# Substitutions in a nanobody against immunity protein Imm1

Target, the bacterial immunity protein Imm1 (possibly one domain of it): MVIDTWENGQYKEIWVYSEETDDDERAMCGLINGDWGWLNYYNEECDAGLSSRNPNYTGTDDETMNFIINGELDPYPLSCVLPAEQVMKALEYFEKYHKLPTFITWHDDNFA

Starting nanobody, numbered sequentially along the chain: EVQLVESGGGLVQPGGSLRLSCAASGFTISKVWMYWVRQAPGKGLEWVSEISRFAGSRKYPDSVKGRFTISRDNAKNTLYLQMNSLRPEDTAVYYCAKPSYRQLIDNSKYRGQGTLVTVSS

Modelled complex:
Amino acid sequence: MVIDTWENGQYKEIWVYSEETDDDERAMCGLINGDWGWLNYYNEECDAGLSSRNPNYTGTDDETMNFIINGELDPYPLSCVLPAEQVMKALEYFEKYHKLPTFITWHDDNFA
Amino acid sequence: EVQLVESGGGLVQPGGSLRLSCAASGFTISKVWMYWVRQAPGKGLEWVSEISRFAGSRKYPDSVKGRFTISRDNAKNTLYLQMNSLRPEDTAVYYCAKPSYRQLIDNSKYRGQGTLVTVSS
């Protein structure tokens, strides 16, 4: 299985697993809230991963938007939030090419 | 290399308090989901608390809600569990855990060696 999807109204949680080999632990998670989304890419199962950033965001980290993960609302800083269309394009790119899309601005959450 | 080291456990009377610490290295705790889990003698792992990435939403099961508080200190890269109004049924080895993406809570591979809490008269 390559894709797992959960939906609740305007919210979606989408997982794409690379799984090119048995040892391939790469995965991408996309969260959707209406017209907005957020991305996380894992290079390996234990990874903190890379998360999306909005390079045009000029506000503060105090401003947040909710997404649903594991059935629960969780607030995410608006600096991480992208248009839902861009999130979906990134998920489709990863599913098709098994590579990290370069059209997303990524932050490496494994390091400060 | 990811490392998690729990401390702060000990023997305490019912109604007492303890503060557990989890020193993390190899990753930034504010950017991942973190959990406290516990294992009572002869039992499986039980989820005790979680703190979400970024804004740090905190969640608890009913068995500990109102008594336990999860927190973190980003400058020290350390996770905490403040445990108040302790009961004999809270006796367990407590672990902090960094989840895998396939499961939000994982077994011994993604947790420290644990710290023992004994609540006894």

All structures and binding changes described here were computed, not measured, and reflect how a structure prediction rated each mutant's interface.

1. The first mutant changed the nanobody's phenylalanine 54 to threonine and arginine 102 to glycine. Phe54, in CDR2, had rested against the target's Trp38, Tyr76, Pro77 and Cys80, while Arg102, in CDR3, lay against target Glu45. Predicted binding was reduced, and the mutant could not be placed reliably on Imm1. Both substitutions shortened a contacting side chain, so lost packing at either site could have been responsible.

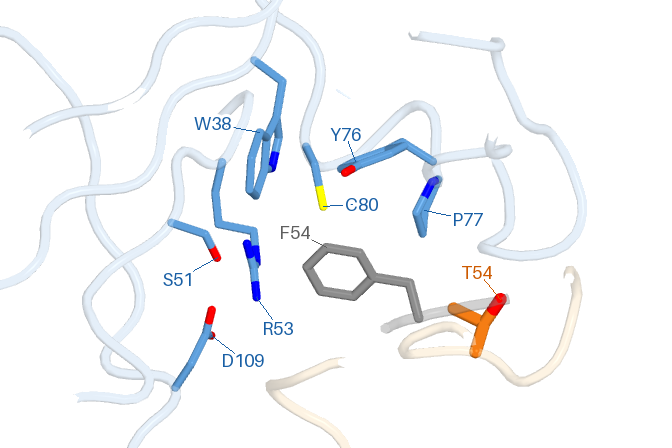
Phenylalanine 54 to threonine, overlaid on the earlier pose, with the old side chain gray, the new one orange, and target residues including Trp38, Tyr76 and Pro77 blue. These views use one predicted model apiece and draw its polar contacts as dashes; the text goes by what most predictions agree on, which may be fewer bonds.

2. Two CDR2 neighbours changed together, arginine 53 to histidine and phenylalanine 54 to leucine. The nanobody's Arg53 had leaned on target Trp38 and hydrogen-bonded to Asn40 and Tyr42, beside the hydrophobic patch occupied by Phe54. The pair reduced predicted binding and left the binding mode uncertain. Histidine lacks arginine's reach and leucine lacks an aromatic face, and either difference may have mattered.

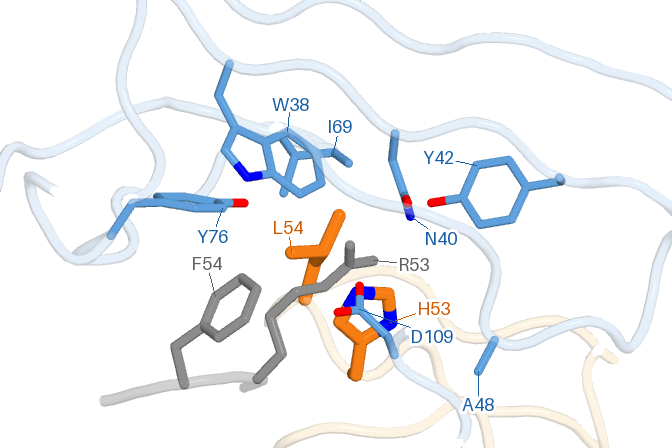
Arginine 53 to histidine and phenylalanine 54 to leucine, near target Trp38, Asn40, Tyr42 and Tyr76.

3. Next came lysine 31 to threonine, in CDR1, with arginine 53 to leucine. Lys31 had touched target Asp109 while sitting near the like charge of the target's own Arg53; the nanobody's Arg53 had bonded to target Asn40 and Tyr42. Predicted binding was reduced. No dependable complex emerged, though leucine's inability to form side-chain hydrogen bonds was one plausible contributor.

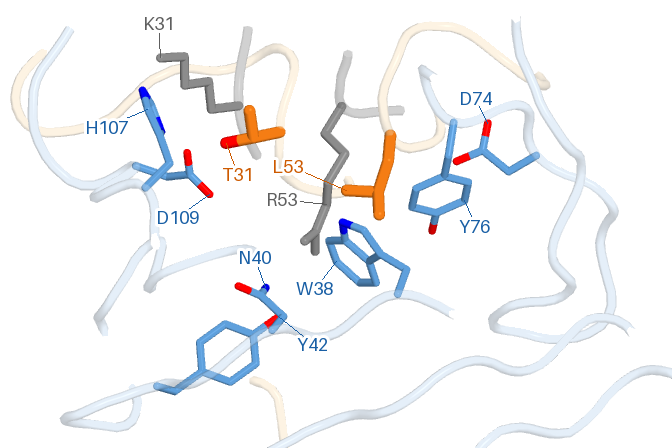
Arginine 53 to leucine and lysine 31 to threonine, near target Trp38, Asn40, Tyr42 and Asp109.

4. This mutant combined phenylalanine 27 to tyrosine with arginine 53 to threonine. Phe27, in CDR1, had only grazed target Asn110, whereas the nanobody's Arg53 had engaged target Trp38, Asn40 and Tyr42. The result was reduced predicted binding, with no trustworthy contacts to inspect. Threonine was probably too short to reach arginine's partners, although a cost from Tyr27 could not be excluded.

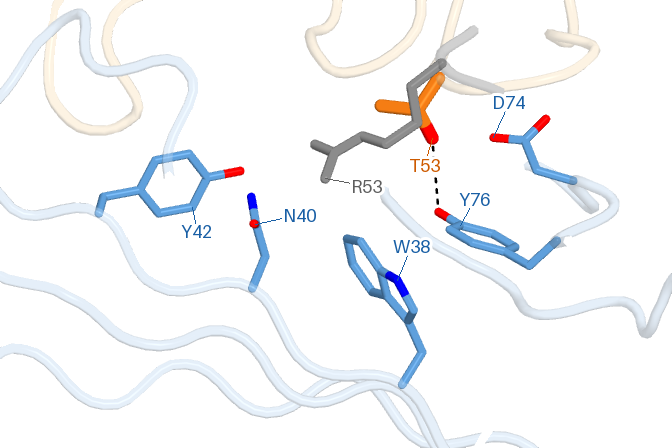
Arginine 53 to threonine, with target Trp38, Asn40 and Tyr42.

5. A single substitution, threonine 28 to serine, removed a methyl group from a CDR1 residue that had skimmed the target's Asp109, Asn110 and Phe111. Predicted binding was essentially unchanged, and the starting design remained the current lead. Ser28 settled against target Asn110, suggesting that the methyl group had contributed little at this edge of the interface.

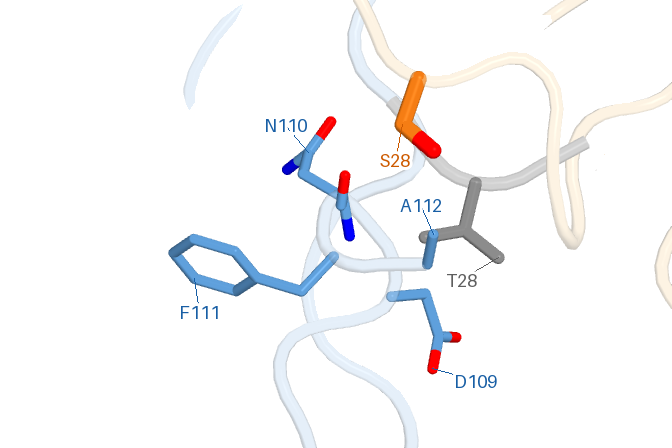
Threonine 28 to serine, beside target Asp109, Asn110 and Phe111.

6. Serine 52 to tryptophan, in CDR2, was paired with lysine 109 to tyrosine, in CDR3. Ser52 had hydrogen-bonded to target Asp74, and Lys109 had made only glancing contact with target Cys46. Predicted binding was reduced, and the nanobody's placement became doubtful. A bulky indole may have suited the acidic site poorly, but the mutant also gave up a positive charge facing an acidic target.

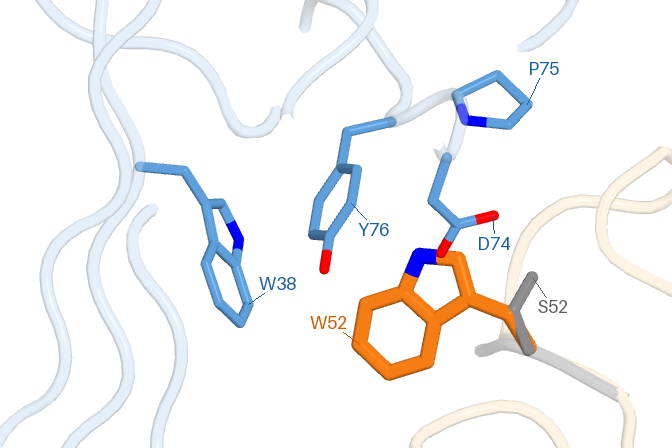
Serine 52 to tryptophan, overlaid on the earlier pose near target Trp38, Asp74, Pro75 and Tyr76.

7. Threonine 28 to serine returned, now with serine 52 to arginine. The old residues had offered light contact around target Asn110 and a hydrogen bond to target Asp74, respectively. Predicted binding improved greatly, and this mutant became the current lead. Arg52 formed a salt bridge with target Asp74, lay along Glu72 and hydrogen-bonded to the backbone of Ile69 and Asn70, while Ser28 made a backbone-to-backbone bond with target Asp109. Elsewhere, the nanobody's Ser57 backbone bonded to target Asp74, and its Arg102 and Lys109 formed salt bridges with target Glu45 and Glu44. The close approach of nanobody Glu50 to the like-charged target Glu72 also disappeared. Because Ser28 alone had been neutral, the gain probably came from placing a long, positive side chain against an acidic strand.

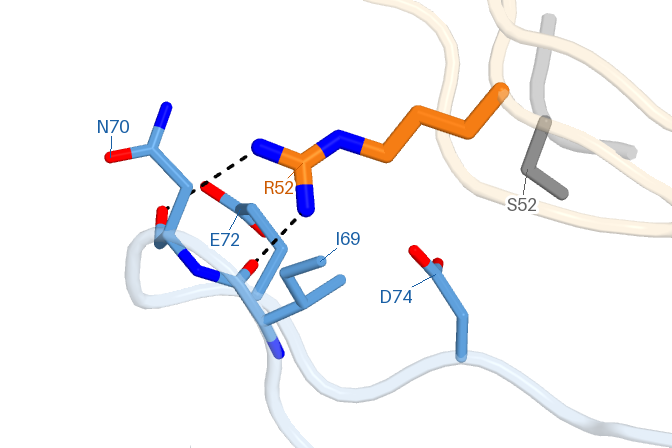
Serine 52 to arginine, with target Ile69, Asn70, Glu72 and Asp74.

8. The new lead received alanine 55 to glycine, in CDR2, and proline 99 to leucine, in CDR3. These residues had scarcely reached target Pro75 and Cys46, respectively. Predicted binding was sharply reduced, with no well-defined complex. Such slight contacts did not explain the loss. Adding glycine and removing proline both free the backbone, so a change in loop shape was a possibility.

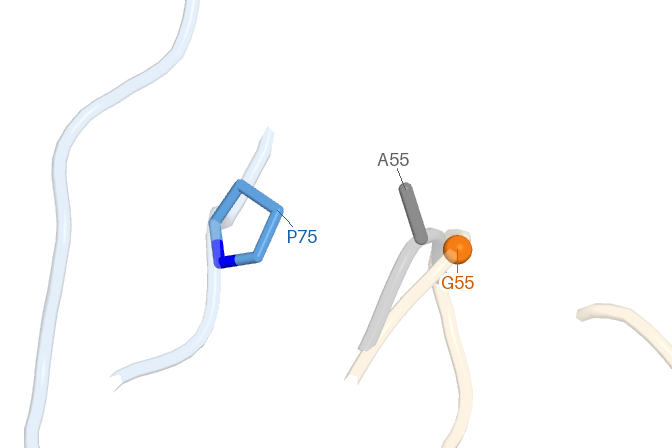
Alanine 55 to glycine, beside target Pro75.

9. Arginine 53 to threonine was tried with serine 100 to asparagine. In the current lead, Arg53 lay against target Trp38 and Tyr76 and bonded to Asn40 and Tyr42, while Ser100, in CDR3, hydrogen-bonded to target Glu45. A large reduction in predicted binding followed, and the pose was unreliable. Losing arginine's reach was again a reasonable suspect, though the larger residue at position 100 may have added to the cost.

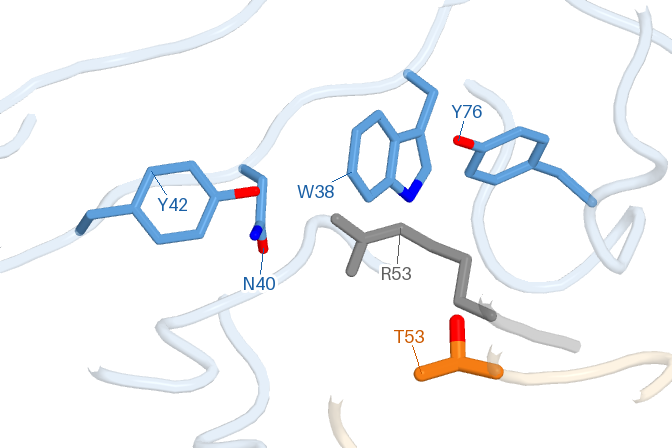
Arginine 53 to threonine, among target Trp38, Asn40, Tyr42 and Tyr76.

10. Phenylalanine 54 to methionine, made alone, replaced the ring that rested on target Tyr76 and Pro77. Predicted binding was greatly reduced, and no convincing arrangement of the two proteins remained. Since methionine is also hydrophobic, greasiness alone seemed insufficient. The site apparently preferred a flat, rigid ring, a shape that fits well against proline and other aromatic residues.

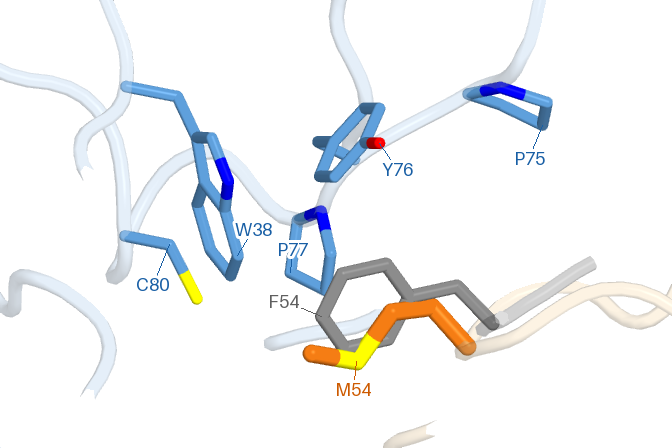
Phenylalanine 54 to methionine, near target Trp38, Tyr76, Pro77 and Cys80.

11. Another lone substitution, arginine 53 to phenylalanine, altered the residue that touched target Trp38 and Tyr76 and bonded to Asn40 and Tyr42. It strongly reduced predicted binding and left the interface unresolved. Here the loss could be assigned to position 53 itself. A phenyl ring could in principle pack against aromatic neighbours, so arginine's charge, reach and hydrogen bonding were probably what was missing.

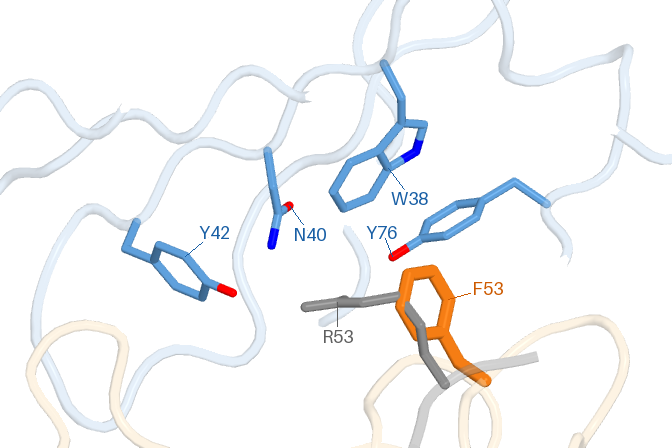
Arginine 53 to phenylalanine, with target Trp38, Asn40, Tyr42 and Tyr76.

12. Serine 100 to glycine removed a CDR3 side chain that had both touched and hydrogen-bonded to target Glu45. Predicted binding improved, and Gly100 was carried forward in the current lead. Glycine only brushed target Glu45 and Cys46, but the backbone of nanobody Arg102 gained a hydrogen bond to Glu45. The added freedom may have let the loop settle more favorably, outweighing the lost hydroxyl.

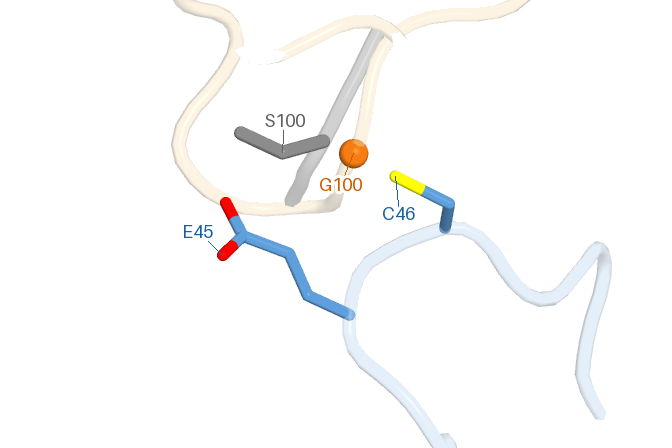
Serine 100 to glycine, beside target Glu45 and Cys46.

13. Arginine 52 to tyrosine came with tyrosine 110 to arginine. Arg52 had engaged the target's Ile69 backbone, Glu72 and Asp74, and Tyr110, in CDR3, had rested on target Cys46. Predicted binding was markedly reduced. Tyr52 still touched Glu72 and Asp74, but without the salt bridge or backbone hydrogen bond, whereas Arg110 kept the Cys46 contact. That pattern pointed toward position 52, although the substitutions were not tested separately.

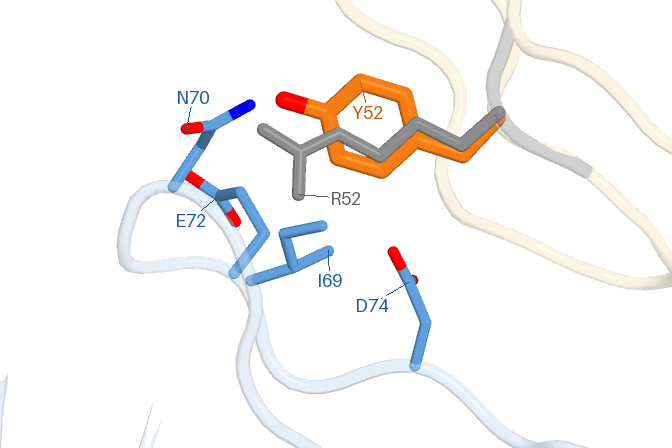
Arginine 52 to tyrosine, near target Ile69, Asn70, Glu72 and Asp74.

14. This mutant carried arginine 58 to threonine and glutamine 103 to glycine. Arg58, in CDR2, had no persistent partner on Imm1, while Gln103, in CDR3, hydrogen-bonded to target Asn70. Together they reduced predicted binding. Neither new residue held a steady contact, and despite some added packing elsewhere, target Asp74 lost its salt bridge to nanobody Arg52 and its bond to the Ser57 backbone. The pair may therefore have disturbed a wider polar network.

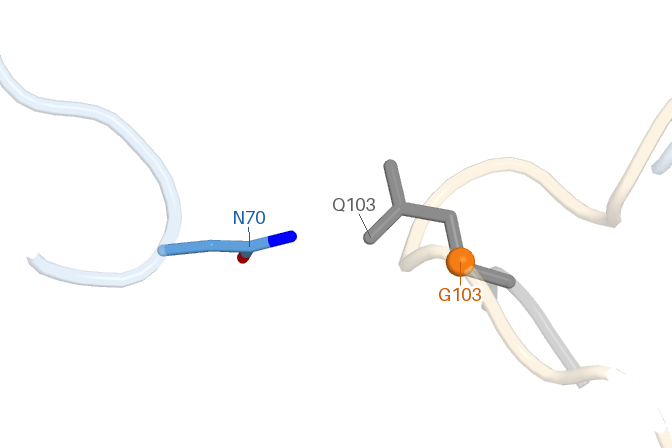
Glutamine 103 to glycine, beside target Asn70.

15. Phenylalanine 27 to leucine was combined with arginine 102 to asparagine. By now Phe27 rested on target Asn110, and Arg102 lay against target Tyr17 and Glu45, with a salt bridge to Glu19 and a backbone bond to Glu45. Predicted binding was reduced. Leu27 made only faint contact with target Ala48 and Asn110; Asn102 hydrogen-bonded to Glu45 but could not replace the salt bridge. Looser packing, lost charge or both could have accounted for the result.

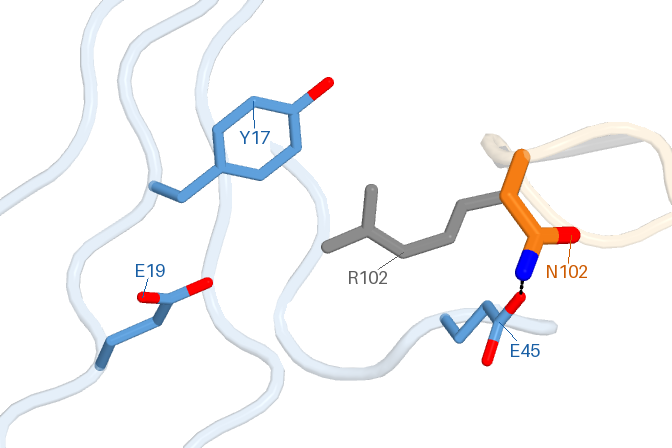
Arginine 102 to asparagine, with target Tyr17, Glu19 and Glu45.

16. The next substitutions were lysine 31 to glycine and phenylalanine 54 to tyrosine. Lys31 had touched target His107 and Asp109 while lying near the target's Arg53, and Phe54 had covered target Tyr76 and Pro77. Predicted binding improved, so both entered the current lead. Gly31 hardly touched Asp109, while Tyr54 kept the ring's contacts and added target Trp38. The nanobody's Arg53 also gained a hydrogen bond to target Tyr76, and its Phe27 reached target Ala48. Relief of charge repulsion and fuller aromatic packing were both plausible, and neither could be given sole credit.

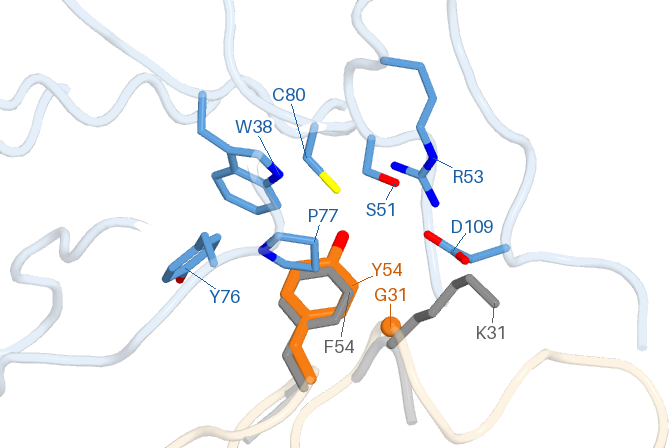
Phenylalanine 54 to tyrosine and lysine 31 to glycine, near target Trp38, Arg53, Tyr76, Pro77 and Asp109.

17. Tyrosine 54 to phenylalanine, a reversion, accompanied glycine 56 to tyrosine in CDR2. Tyr54 had sat against target Trp38, Tyr76 and Pro77, and Gly56 had just reached target Asp74 and Pro75. Predicted binding was greatly reduced. Tyr56 nevertheless bonded to the backbone of target Asp61 and touched Thr64, Pro75 and Pro77, and new salt bridges appeared elsewhere. However, Phe54 exchanged target Trp38 for Cys80, nanobody Arg52 lost the target's Ile69 backbone, and nanobody Arg53 lost target Tyr76. The two substitutions may have shifted CDR2, trading central contacts for less useful ones.

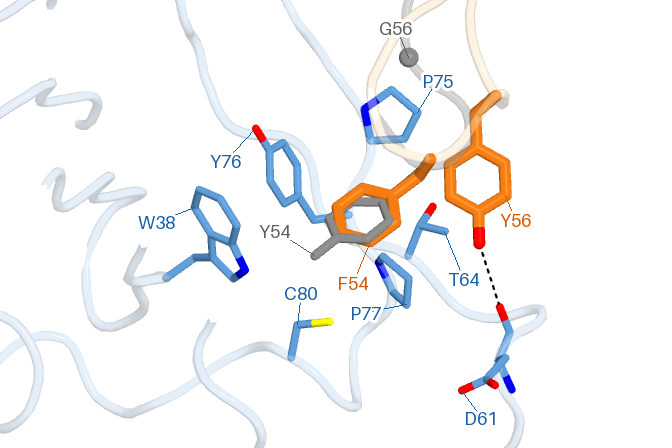
Tyrosine 54 to phenylalanine and glycine 56 to tyrosine, near target Trp38, Asp61, Thr64, Tyr76 and Pro77.

18. Glycine 31 to serine added a small polar side chain where CDR1 had only grazed target Asp109. Predicted binding stayed about the same, and the current lead kept glycine. Ser31 did touch Asp109 and hydrogen-bond to it, but that bond may have done little more than replace those both groups could make with water.

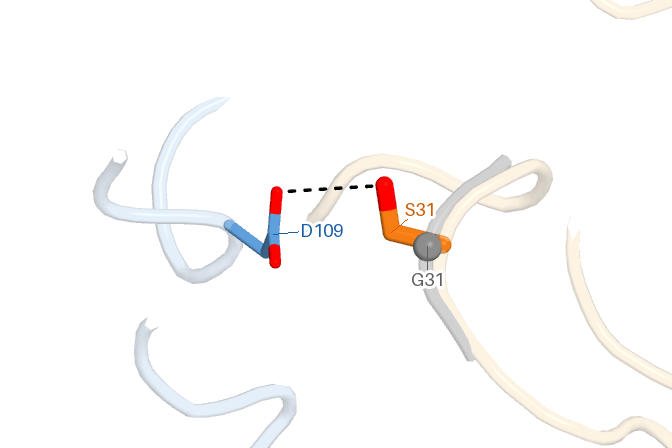
Glycine 31 to serine, beside target Asp109.

19. Adjacent CDR2 residues were replaced, arginine 52 to glutamine and arginine 53 to isoleucine. The former had engaged target Ile69, Glu72 and Asp74, and the latter target Trp38, Tyr42 and Tyr76. The reduction in predicted binding was large. Gln52 merely rested on Asp74, and Ile53 scarcely reached Trp38 and Tyr76. A new hydrogen bond from nanobody Tyr54 to target Ser51 apparently could not offset the loss of both charges and their polar contacts.

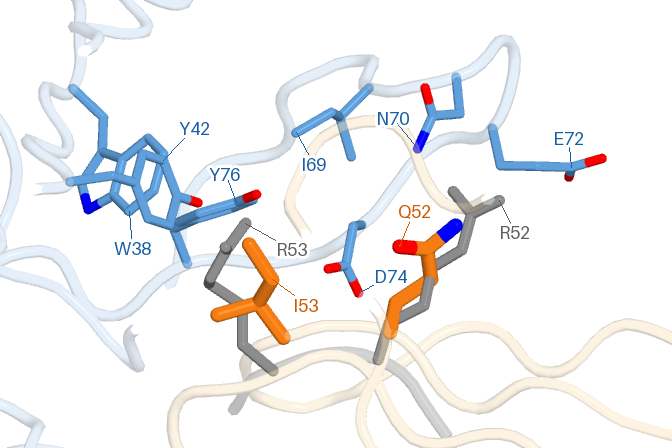
Arginine 53 to isoleucine and arginine 52 to glutamine, among target Trp38, Tyr42, Ile69, Glu72, Asp74 and Tyr76.

The best design overall was mutant 16, whose interface was confidently modelled and whose predicted binding was greatly improved over the start. It carried threonine 28 to serine, lysine 31 to glycine, serine 52 to arginine, phenylalanine 54 to tyrosine and serine 100 to glycine.

Final nanobody: EVQLVESGGGLVQPGGSLRLSCAASGFSISGVWMYWVRQAPGKGLEWVSEIRRYAGSRKYPDSVKGRFTISRDNAKNTLYLQMNSLRPEDTAVYYCAKPGYRQLIDNSKYRGQGTLVTVSS

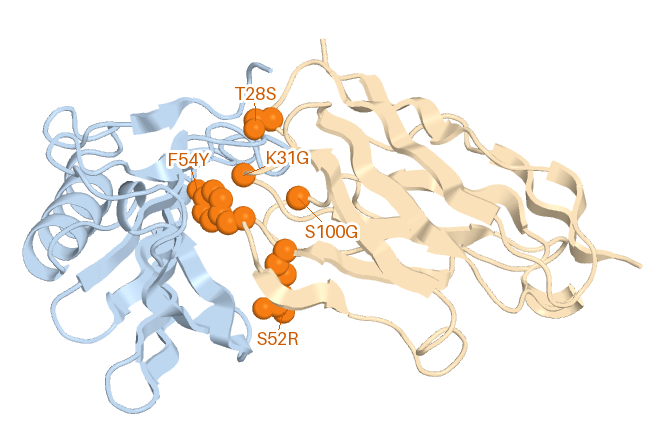
The final complex, with Imm1 pale blue, the nanobody pale orange, and side chains that differ from the start as orange spheres.

Against Imm1, the predictions favored a binder anchored by CDR2 positions 52 to 54. Position 52 did best with arginine, which paired with target Asp74 and reached the Ile69 backbone. Position 53 also called for arginine, combining packing against target Trp38 and Tyr76 with hydrogen bonds to Tyr42 and Tyr76. Position 54 suited an aromatic ring against target Trp38, Tyr76 and Pro77, with tyrosine in the best design.

Around this core, the predictions favored glycine at position 100 and accepted either glycine or serine at 31, where lysine had faced a like charge. The best design kept Arg102 and Lys109 opposite target Glu19 and Glu44, and Gln103 bonded to target Asn70. Its Tyr101 lay against target Trp15, Tyr17, Ala27, Tyr42 and Glu45, although no mutant tested its importance.

The predictions argued against replacing either anchoring arginine or removing the ring at 54. With less certainty, because the substitutions came in pairs, they also disfavored a bulky residue at 56 and loosening the loops at Ala55 and Pro99. Extra contacts did not improve predicted binding when they came at the expense of the CDR2 core.